# Nanobody design against a stress-response A/B barrel protein

A lysine on a loop just beyond a helix is the most distinctive residue of this site on the stress-response A/B barrel domain-containing protein of Pleurotus ostreatus. Nearby lie another lysine and a hydrophobic patch formed by helices and strands. The binder is a nanobody (VHH), numbered sequentially rather than by an antibody scheme. All structures and outcomes here are computed predictions, and none has been checked by experiment.

Target sequence: MTYIHFALSKFKPEVDAAAKDAIFQKAGELVKQLDVPGLIRVHAGPPADPTYAGGYEFALTAEFEDIRGFQAYLPHPAHIKLLKLTKGLTIPSSLISYQIDTSKKVAAKL

Starting nanobody: EVQLVESGGGLVQAGGSLRLSCAASGSTLNTFEMGWYRQAPGKQRVVVASITRDGDTDYSNSVKGRFTISRDNAKNTVYLQMNSLKPEDTAVYYCWLEDLLGREYWGQGTQVTVSS

Computed backbone of the complex, before any changes:
Amino acid sequence: MTYIHFALSKFKPEVDAAAKDAIFQKAGELVKQLDVPGLIRVHAGPPADPTYAGGYEFALTAEFEDIRGFQAYLPHPAHIKLLKLTKGLTIPSSLISYQIDTSKKVAAKL
Amino acid sequence: EVQLVESGGGLVQAGGSLRLSCAASGSTLNTFEMGWYRQAPGKQRVVVASITRDGDTDYSNSVKGRFTISRDNAKNTVYLQMNSLKPEDTAVYYCWLEDLLGREYWGQGTQVTVSS
């Protein structure tokens, strides 16, 4: 059973491609610094195919053994640095923060 | 969930000083950043100053050297010391907070009026 976090955002129109590429490279370095107990995997970067990305340009996903890993992730220094990395460069109203708790079963239809 | 209460606004002559305070209450353990925005009549709301949970500050160019943001972590309060005030600083000043999940919270605003 796992707890899966997604964060997606759009860059402001004034952010150019070189700035975006630098952000993606640094985000890749920062996610490697997440030494959170129970972290199974983490990835951050641009969409592989922007066709269905809805204009979203940056995503992070992190999978934890349970919610306690997610709770430890939030204040972790590498997460704080990720927030600083994109500060002022993303559209705040575009942010999607979404969690799936796979320990909760979906009721079957009769 | 988070409530922000501003204080310290008012009327002051050019060259004077004011100190704004913003107290955060509720679920403040997940605070990433707090700060101040301002909105002059007929203008867009713009950032003035901000401070992150680990103490990094940021200032707009128009206020650098005149304004100082600080925080008291024990009281969950952020302050804006405004010195050498100019008529162009006249605005409604809003306290702002962003949490670690990217949610934003806004205060009610406090009027600052700088007379020439």

The loop lysine, Lys87, starts out in salt bridges with the binder's Glu33 (CDR1) and Asp58 (CDR2). The target's helical Lys84 pairs with Asp54 and Asp56 of CDR2, while Phe32, Arg53, Leu100 and Leu101 of the binder cover nonpolar surface. In each round a script makes changes to the incumbent, the best design so far.

## Round 1: F32Q/E104W

Our calculations indicate that F32Q/E104W strongly disfavors complex formation. In CDR1, Phe32 lies against the target's Leu83 and Lys84, whereas glutamine reaches only Ile80. Trp104 in CDR3 meets target Pro92, as glutamate does. Binder Trp96 gains contact with Lys87, but Arg53 leaves Ile80, and the Asp54 and Asp58 salt bridges break. A polar amide is probably a poor substitute for the ring, though either change could be responsible.

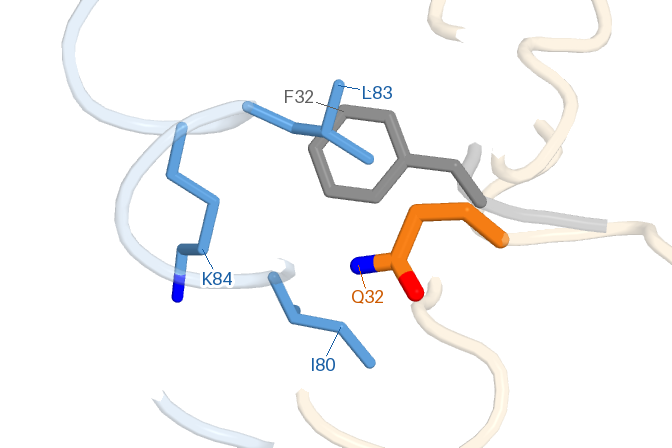
F32Q beside target Ile80, Leu83 and Lys84, with the old side chain gray, the new one orange and target residues blue. In every panel, a dashed line is a polar contact in that particular model; the discussion ignores those that don't recur across predictions.

## Round 2: F32S/L100F

The binder bearing F32S/L100F is predicted to stick to the target far worse than the incumbent. Serine removes the ring that covers target Leu83 and Lys84, and phenylalanine enlarges the CDR3 residue touching target Leu74 and Pro75. The variant cannot be placed reliably, so its contacts are unknown.

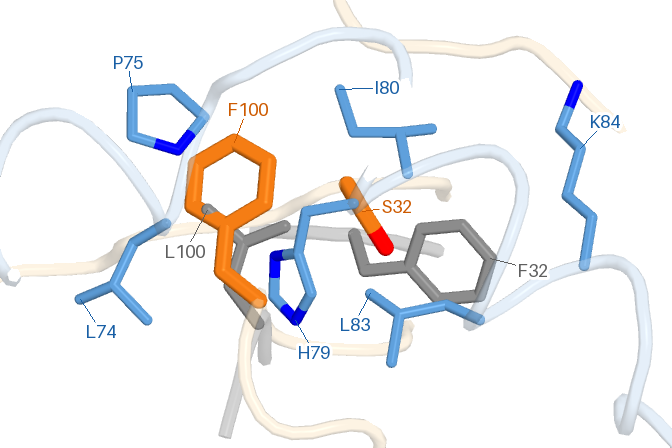
F32S and L100F with target Leu74, Pro75, Leu83 and Lys84.

## Round 3: F32Y/L100I

If we introduce F32Y/L100I, we expect much looser binding. Tyrosine adds a hydroxyl to the ring beside target Leu83, and isoleucine moves a branch closer to the backbone near target Leu74 and Pro75. These are conservative changes, yet no dependable binding geometry emerges, leaving no contacts to explain the loss.

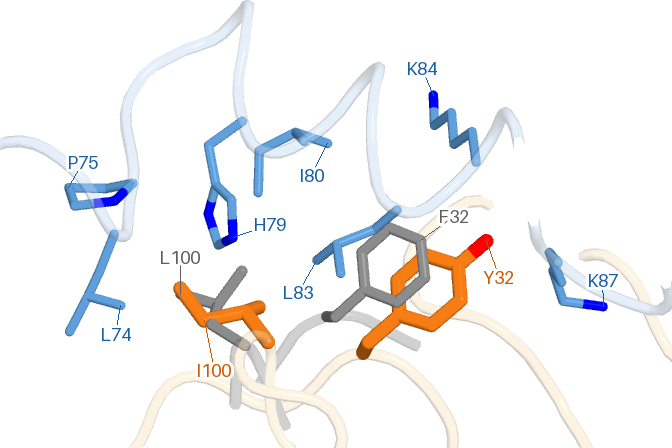
F32Y and L100I near target Leu74, Pro75, Leu83 and Lys84.

## Round 4: S50T/D54Y

The calculations indicate that S50T/D54Y works heavily against complex formation. Both positions are in CDR2, where Ser50 only grazes target Lys87 and Asp54 pairs with target Lys84. The variant's placement is uncertain, but a neutral tyrosine cannot form that salt bridge, which may account for the result.

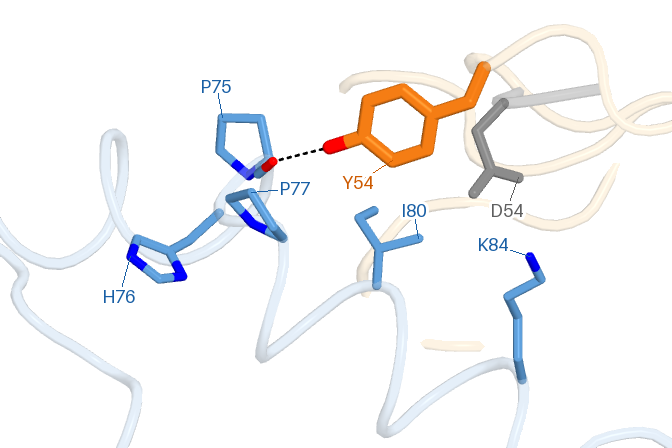
D54Y near target Pro77, Ile80 and Lys84.

## Round 5: D99T/G102R

With D99T/G102R, the binder is predicted to hold the target better than the incumbent does. Position 99 in CDR3 has no persistent target contact as either residue. Gly102 merely brushes target Leu95, whereas arginine lies along Leu83 and Leu95 and hydrogen-bonds to the target's Thr86 and Thr90. Filling this space is the likelier source of the gain, although the changes are not separated. Both carry forward.

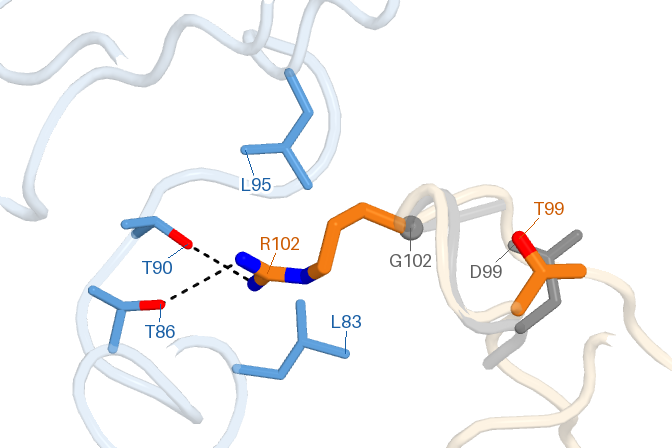
D99T and G102R with target Leu83, Thr86, Thr90 and Leu95.

## Round 6: R53K/D54V

Introducing R53K/D54V gives much looser predicted binding. Lys53 keeps arginine's contact with target Ile80, and Val54 turns to Ile80 too, giving up the salt bridge to Lys84. Binder Thr52 and Asp56 stop resting against that lysine, and Arg102 loses its hydrogen bond to target Thr90. The added nonpolar contact seems not to repay the weaker hold on Lys84.

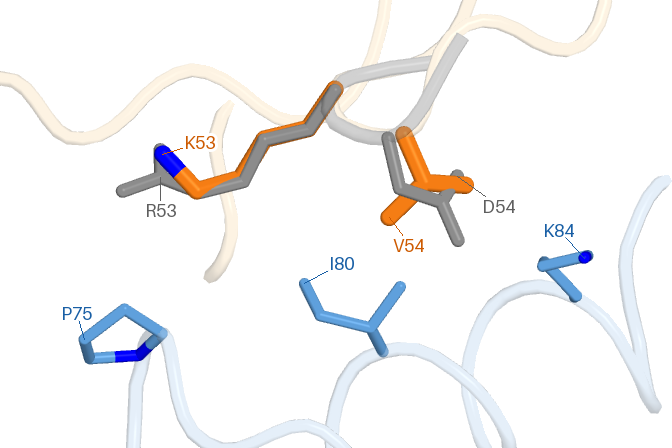
R53K and D54V beside target Pro75, Ile80 and Lys84.

## Round 7: S50R/R102F

By our calculations, S50R/R102F makes the complex far less favorable. Arg50 puts a positive charge close to target Lys87, where serine makes little contact, and binder Thr52 leaves Lys84. Phe102 gives up arginine's hydrogen bonds but keeps target Leu83 and Leu95 and extends to Ile96 and Ser97. Charge repulsion is a plausible cause, so this round says little about a ring at 102 by itself.

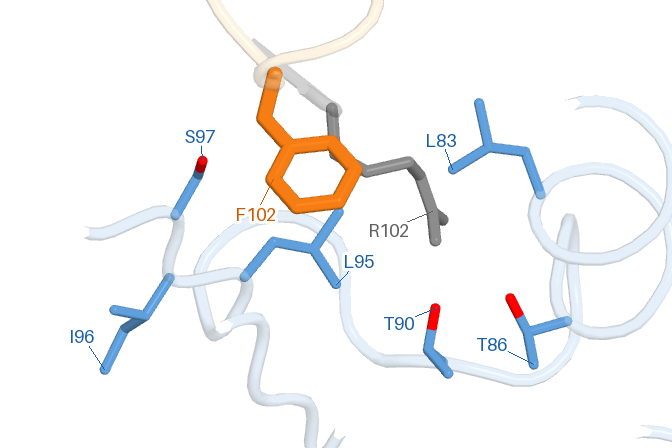
R102F among target Leu83, Thr86, Thr90, Leu95, Ile96 and Ser97.

## Round 8: T52Y/L100F

The binder carrying T52Y/L100F is expected to stick about as well as the incumbent. Tyr52 in CDR2 retains threonine's contact with target Lys84 and adds Lys87. Phe100 spreads from target Leu74 to Pro75, His79, Ile80 and Leu83. Meanwhile, the binder's Asp58 salt bridge disappears, and Glu33 and Asp56 fit less closely against the lysines. Gains and losses may cancel, and the incumbent stays.

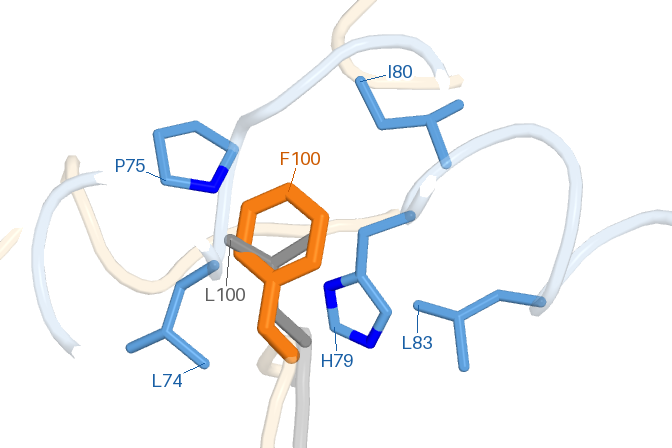
L100F against target Leu74, Pro75, His79, Ile80 and Leu83.

## Round 9: E33Q/D54Y

If we make E33Q/D54Y, the model predicts much weaker binding. Gln33 offers target Lys87 a hydrogen bond in place of a salt bridge, and Tyr54 leans on Ile80 and Lys84 without pairing charges. The binder's Asp58 salt bridge also goes, as do contacts from Phe32 and Thr52. New CDR3 hydrogen bonds to target Ser97 and Ser9 apparently cannot offset removing acidic partners from both lysines.

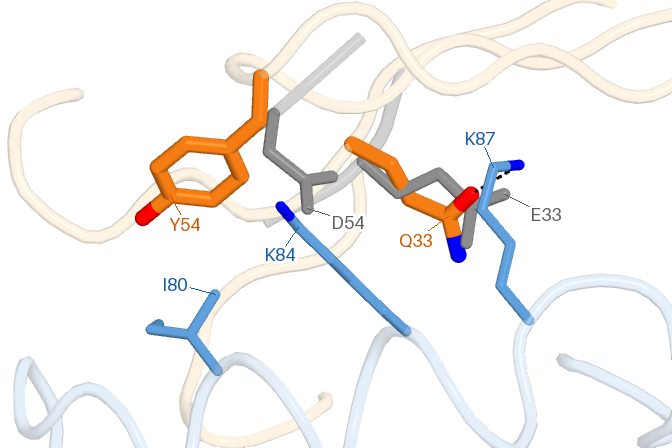
E33Q and D54Y with target Ile80, Lys84 and Lys87, the old binder laid onto the new pose.

## Round 10: D58S/L101F

Our calculations indicate that D58S/L101F disfavors the complex. Ser58 has no lasting target contact, so aspartate's salt bridge to Lys87 is lost. Phe101 in CDR3 meets the same target residues as leucine, Phe70 and Leu74, while binder Leu100 picks up His79. The larger ring finds no new partners, which may leave the lost charge pair uncompensated.

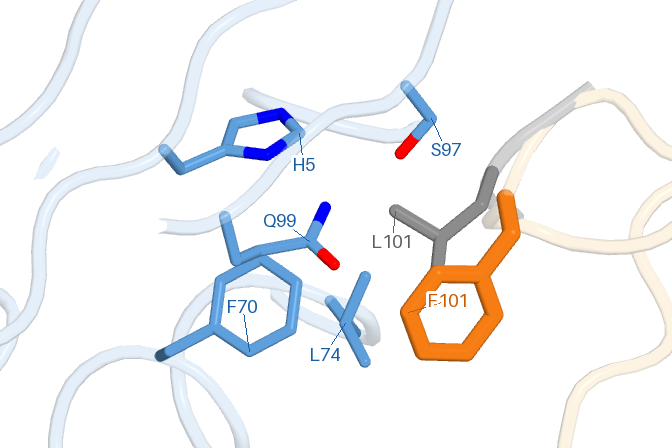
L101F near target His5, Phe70, Leu74, Ser97 and Gln99.

## Round 11: T52Y/L100F/R102W

The binder bearing T52Y/L100F/R102W is predicted to stick better than the incumbent. Tyr52 rests on target Lys84, and Phe100 again spreads across the helical patch. Trp102 trades arginine's hydrogen bonds for wider nonpolar coverage, adding target Ala7 and Ile96 to Leu83 and Leu95. Binder Asp54 gains contact with Ile80. At Lys87, Glu33 fits less snugly, and binder Glu98 forms a salt bridge as Asp58 loses its own.

Because T52Y/L100F alone is neutral in round 8, the gain can be assigned to R102W in this background. The broad indole probably suits the hydrophobic surface between helix and strands. All three changes carry forward.

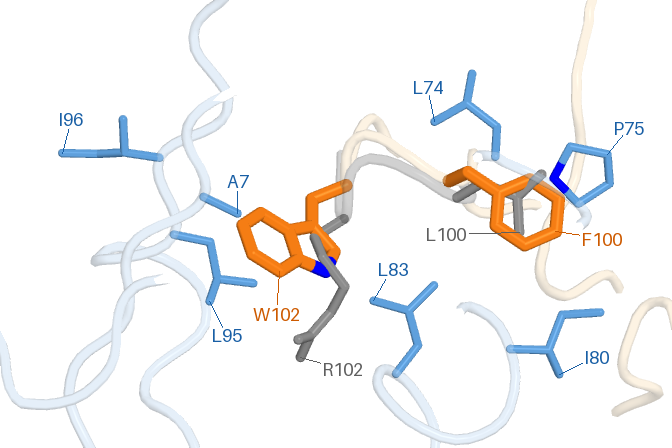
R102W and L100F with target Ala7, Leu74, Pro75, Ile80, Leu83, Leu95 and Ile96.

## Round 12: Y52A/R53K

With Y52A/R53K, we expect binding to loosen sharply. Alanine scarcely reaches target Lys84, which tyrosine covers, and Lys53 contacts Pro75 instead of Ile80. Binder Phe32 also loses Ile80. Uncovering both the lysine's stem and the isoleucine plausibly explains the drop.

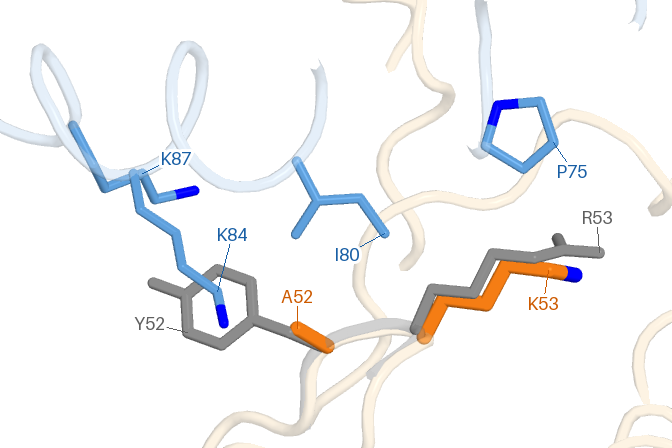
Y52A and R53K near target Pro75, Ile80, Lys84 and Lys87.

## Round 13: E33T/D56N

The calculations show E33T/D56N strongly opposing complex formation. Glu33 pairs with target Lys87 and Asp56 with target Lys84, and both replacements are neutral. The model finds no trustworthy arrangement, but the outcome is consistent with these lysines needing charged partners.

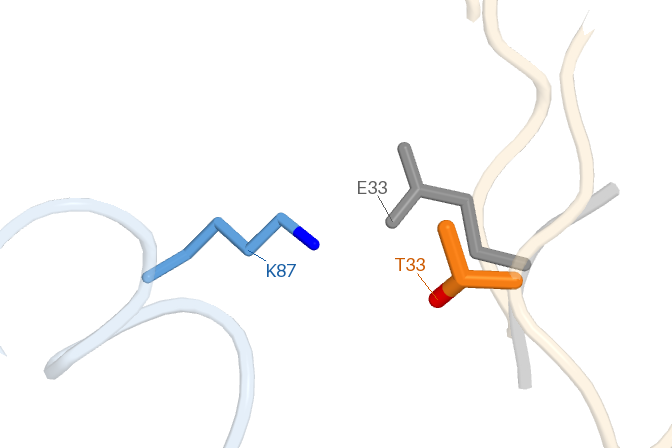
E33T beside target Lys87, with the variant laid onto the earlier design's pose.

## Round 14: F32M/L101Y/W102M

A binder with F32M/L101Y/W102M is predicted to hold on far less well than the incumbent. Met32 keeps target Ile80 and Leu83 but loses Lys84. Tyr101 keeps Phe70 and Ser97 but loses Leu74. Met102 retains only Leu95 from tryptophan's patch. Every position covers less of the target, suggesting that shape matters as well as hydrophobicity.

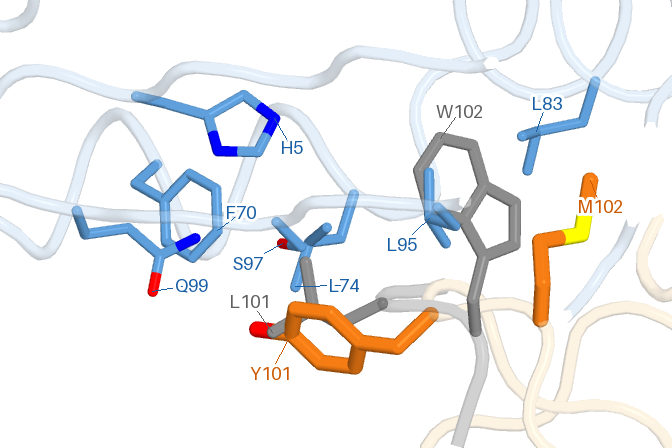
L101Y and W102M with target Phe70, Leu74, Leu83, Leu95 and Ser97.

## Round 15: N30K/D54V

If we introduce N30K/D54V, modelled binding becomes much looser. Asn30 in CDR1 only skims target Gln71, Leu74 and Pro75, while Asp54 touches Ile80 and pairs with Lys84. The variant's position is unresolved. Removing the acid is again a plausible cause, though the added positive charge may contribute.

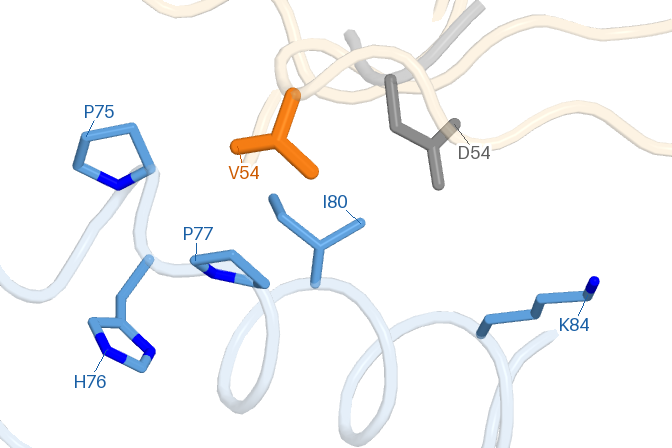
D54V near target Pro77, Ile80 and Lys84.

## Round 16: F32Y/E98W/W102V

Our calculations indicate that F32Y/E98W/W102V strongly disfavors association. The changes add a hydroxyl beside the target helix, remove a salt bridge partner of Lys87, and shrink the side chain covering target Ala7, Leu83, Leu95 and Ile96. No reliable complex is obtained, and any of them could be the cause.

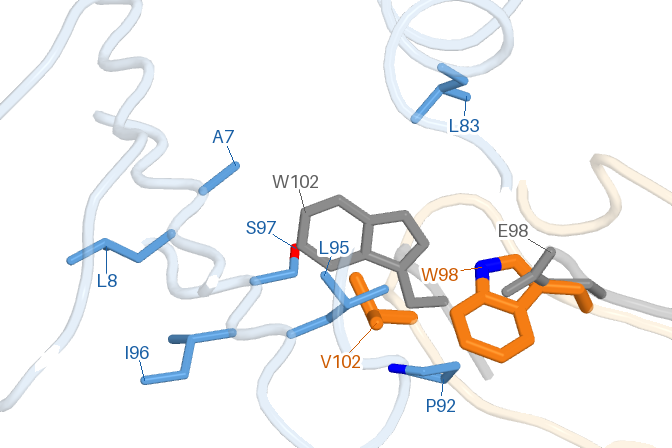
E98W and W102V near target Ala7, Leu83, Pro92, Leu95 and Ile96.

## Round 17: L29S/R53V

The binder bearing L29S/R53V is predicted to stick better than the incumbent. Position 29 in CDR1 has no sustained target contact before or after. Val53 touches target Ile80 as arginine does, while binder Asp54 leaves Ile80 and Phe100 leaves Leu83. The contacts do not explain the gain, though shedding a positive charge near the target's lysines might help. Both changes are kept.

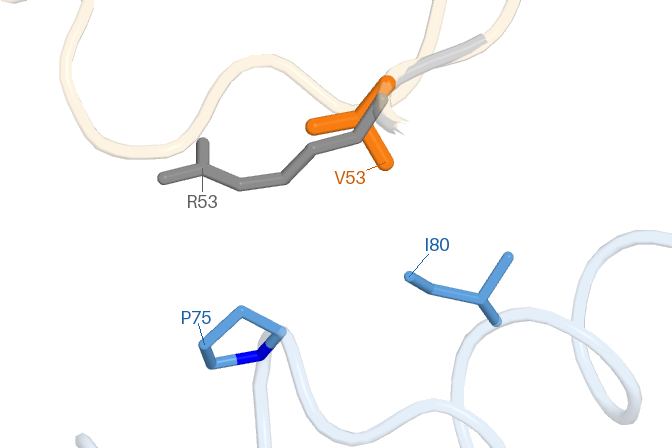
R53V beside target Pro75 and Ile80.

## The final design

The round 17 design is the best overall, with a confidently modelled interface and far better predicted binding than the start. Relative to the starting nanobody, it carries L29S/T52Y/R53V/D99T/L100F/G102W.

Final nanobody: EVQLVESGGGLVQAGGSLRLSCAASGSTSNTFEMGWYRQAPGKQRVVVASIYVDGDTDYSNSVKGRFTISRDNAKNTVYLQMNSLKPEDTAVYYCWLETFLWREYWGQGTQVTVSS

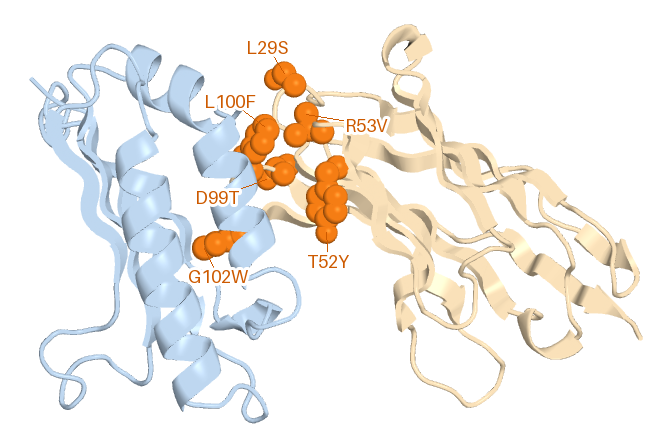
The whole final complex, with the target pale blue, the binder pale orange and side chains that differ from the start as orange spheres.

## What this target wants

The predictions favor acidic partners for both target lysines: binder Asp54 and Asp56 for Lys84, and Glu33 and Glu98 for Lys87. Every variant replacing one of these fares far worse, although always alongside another change. The Asp58 salt bridge appears dispensable once Glu98 takes over.

They also favor broad hydrophobic coverage from CDR3. Trp102, over target Ala7, Leu83, Leu95 and Ile96, has the clearest individual support. Phe100 covers target Leu74, Pro75 and His79, and Leu101 meets Phe70 and Leu74. From CDR1, Phe32 spans target Ile80, Leu83 and Lys84, and no variant replacing it improves. In CDR2, Tyr52 lies along Lys84, and a small nonpolar valine at 53 is enough for Ile80.

The predictions argue against neutralizing the key acids, placing positive charge beside Lys87, or shrinking the rings at binder positions 32, 52 and 102. Extra bulk at 101 shows no benefit in the combinations tried.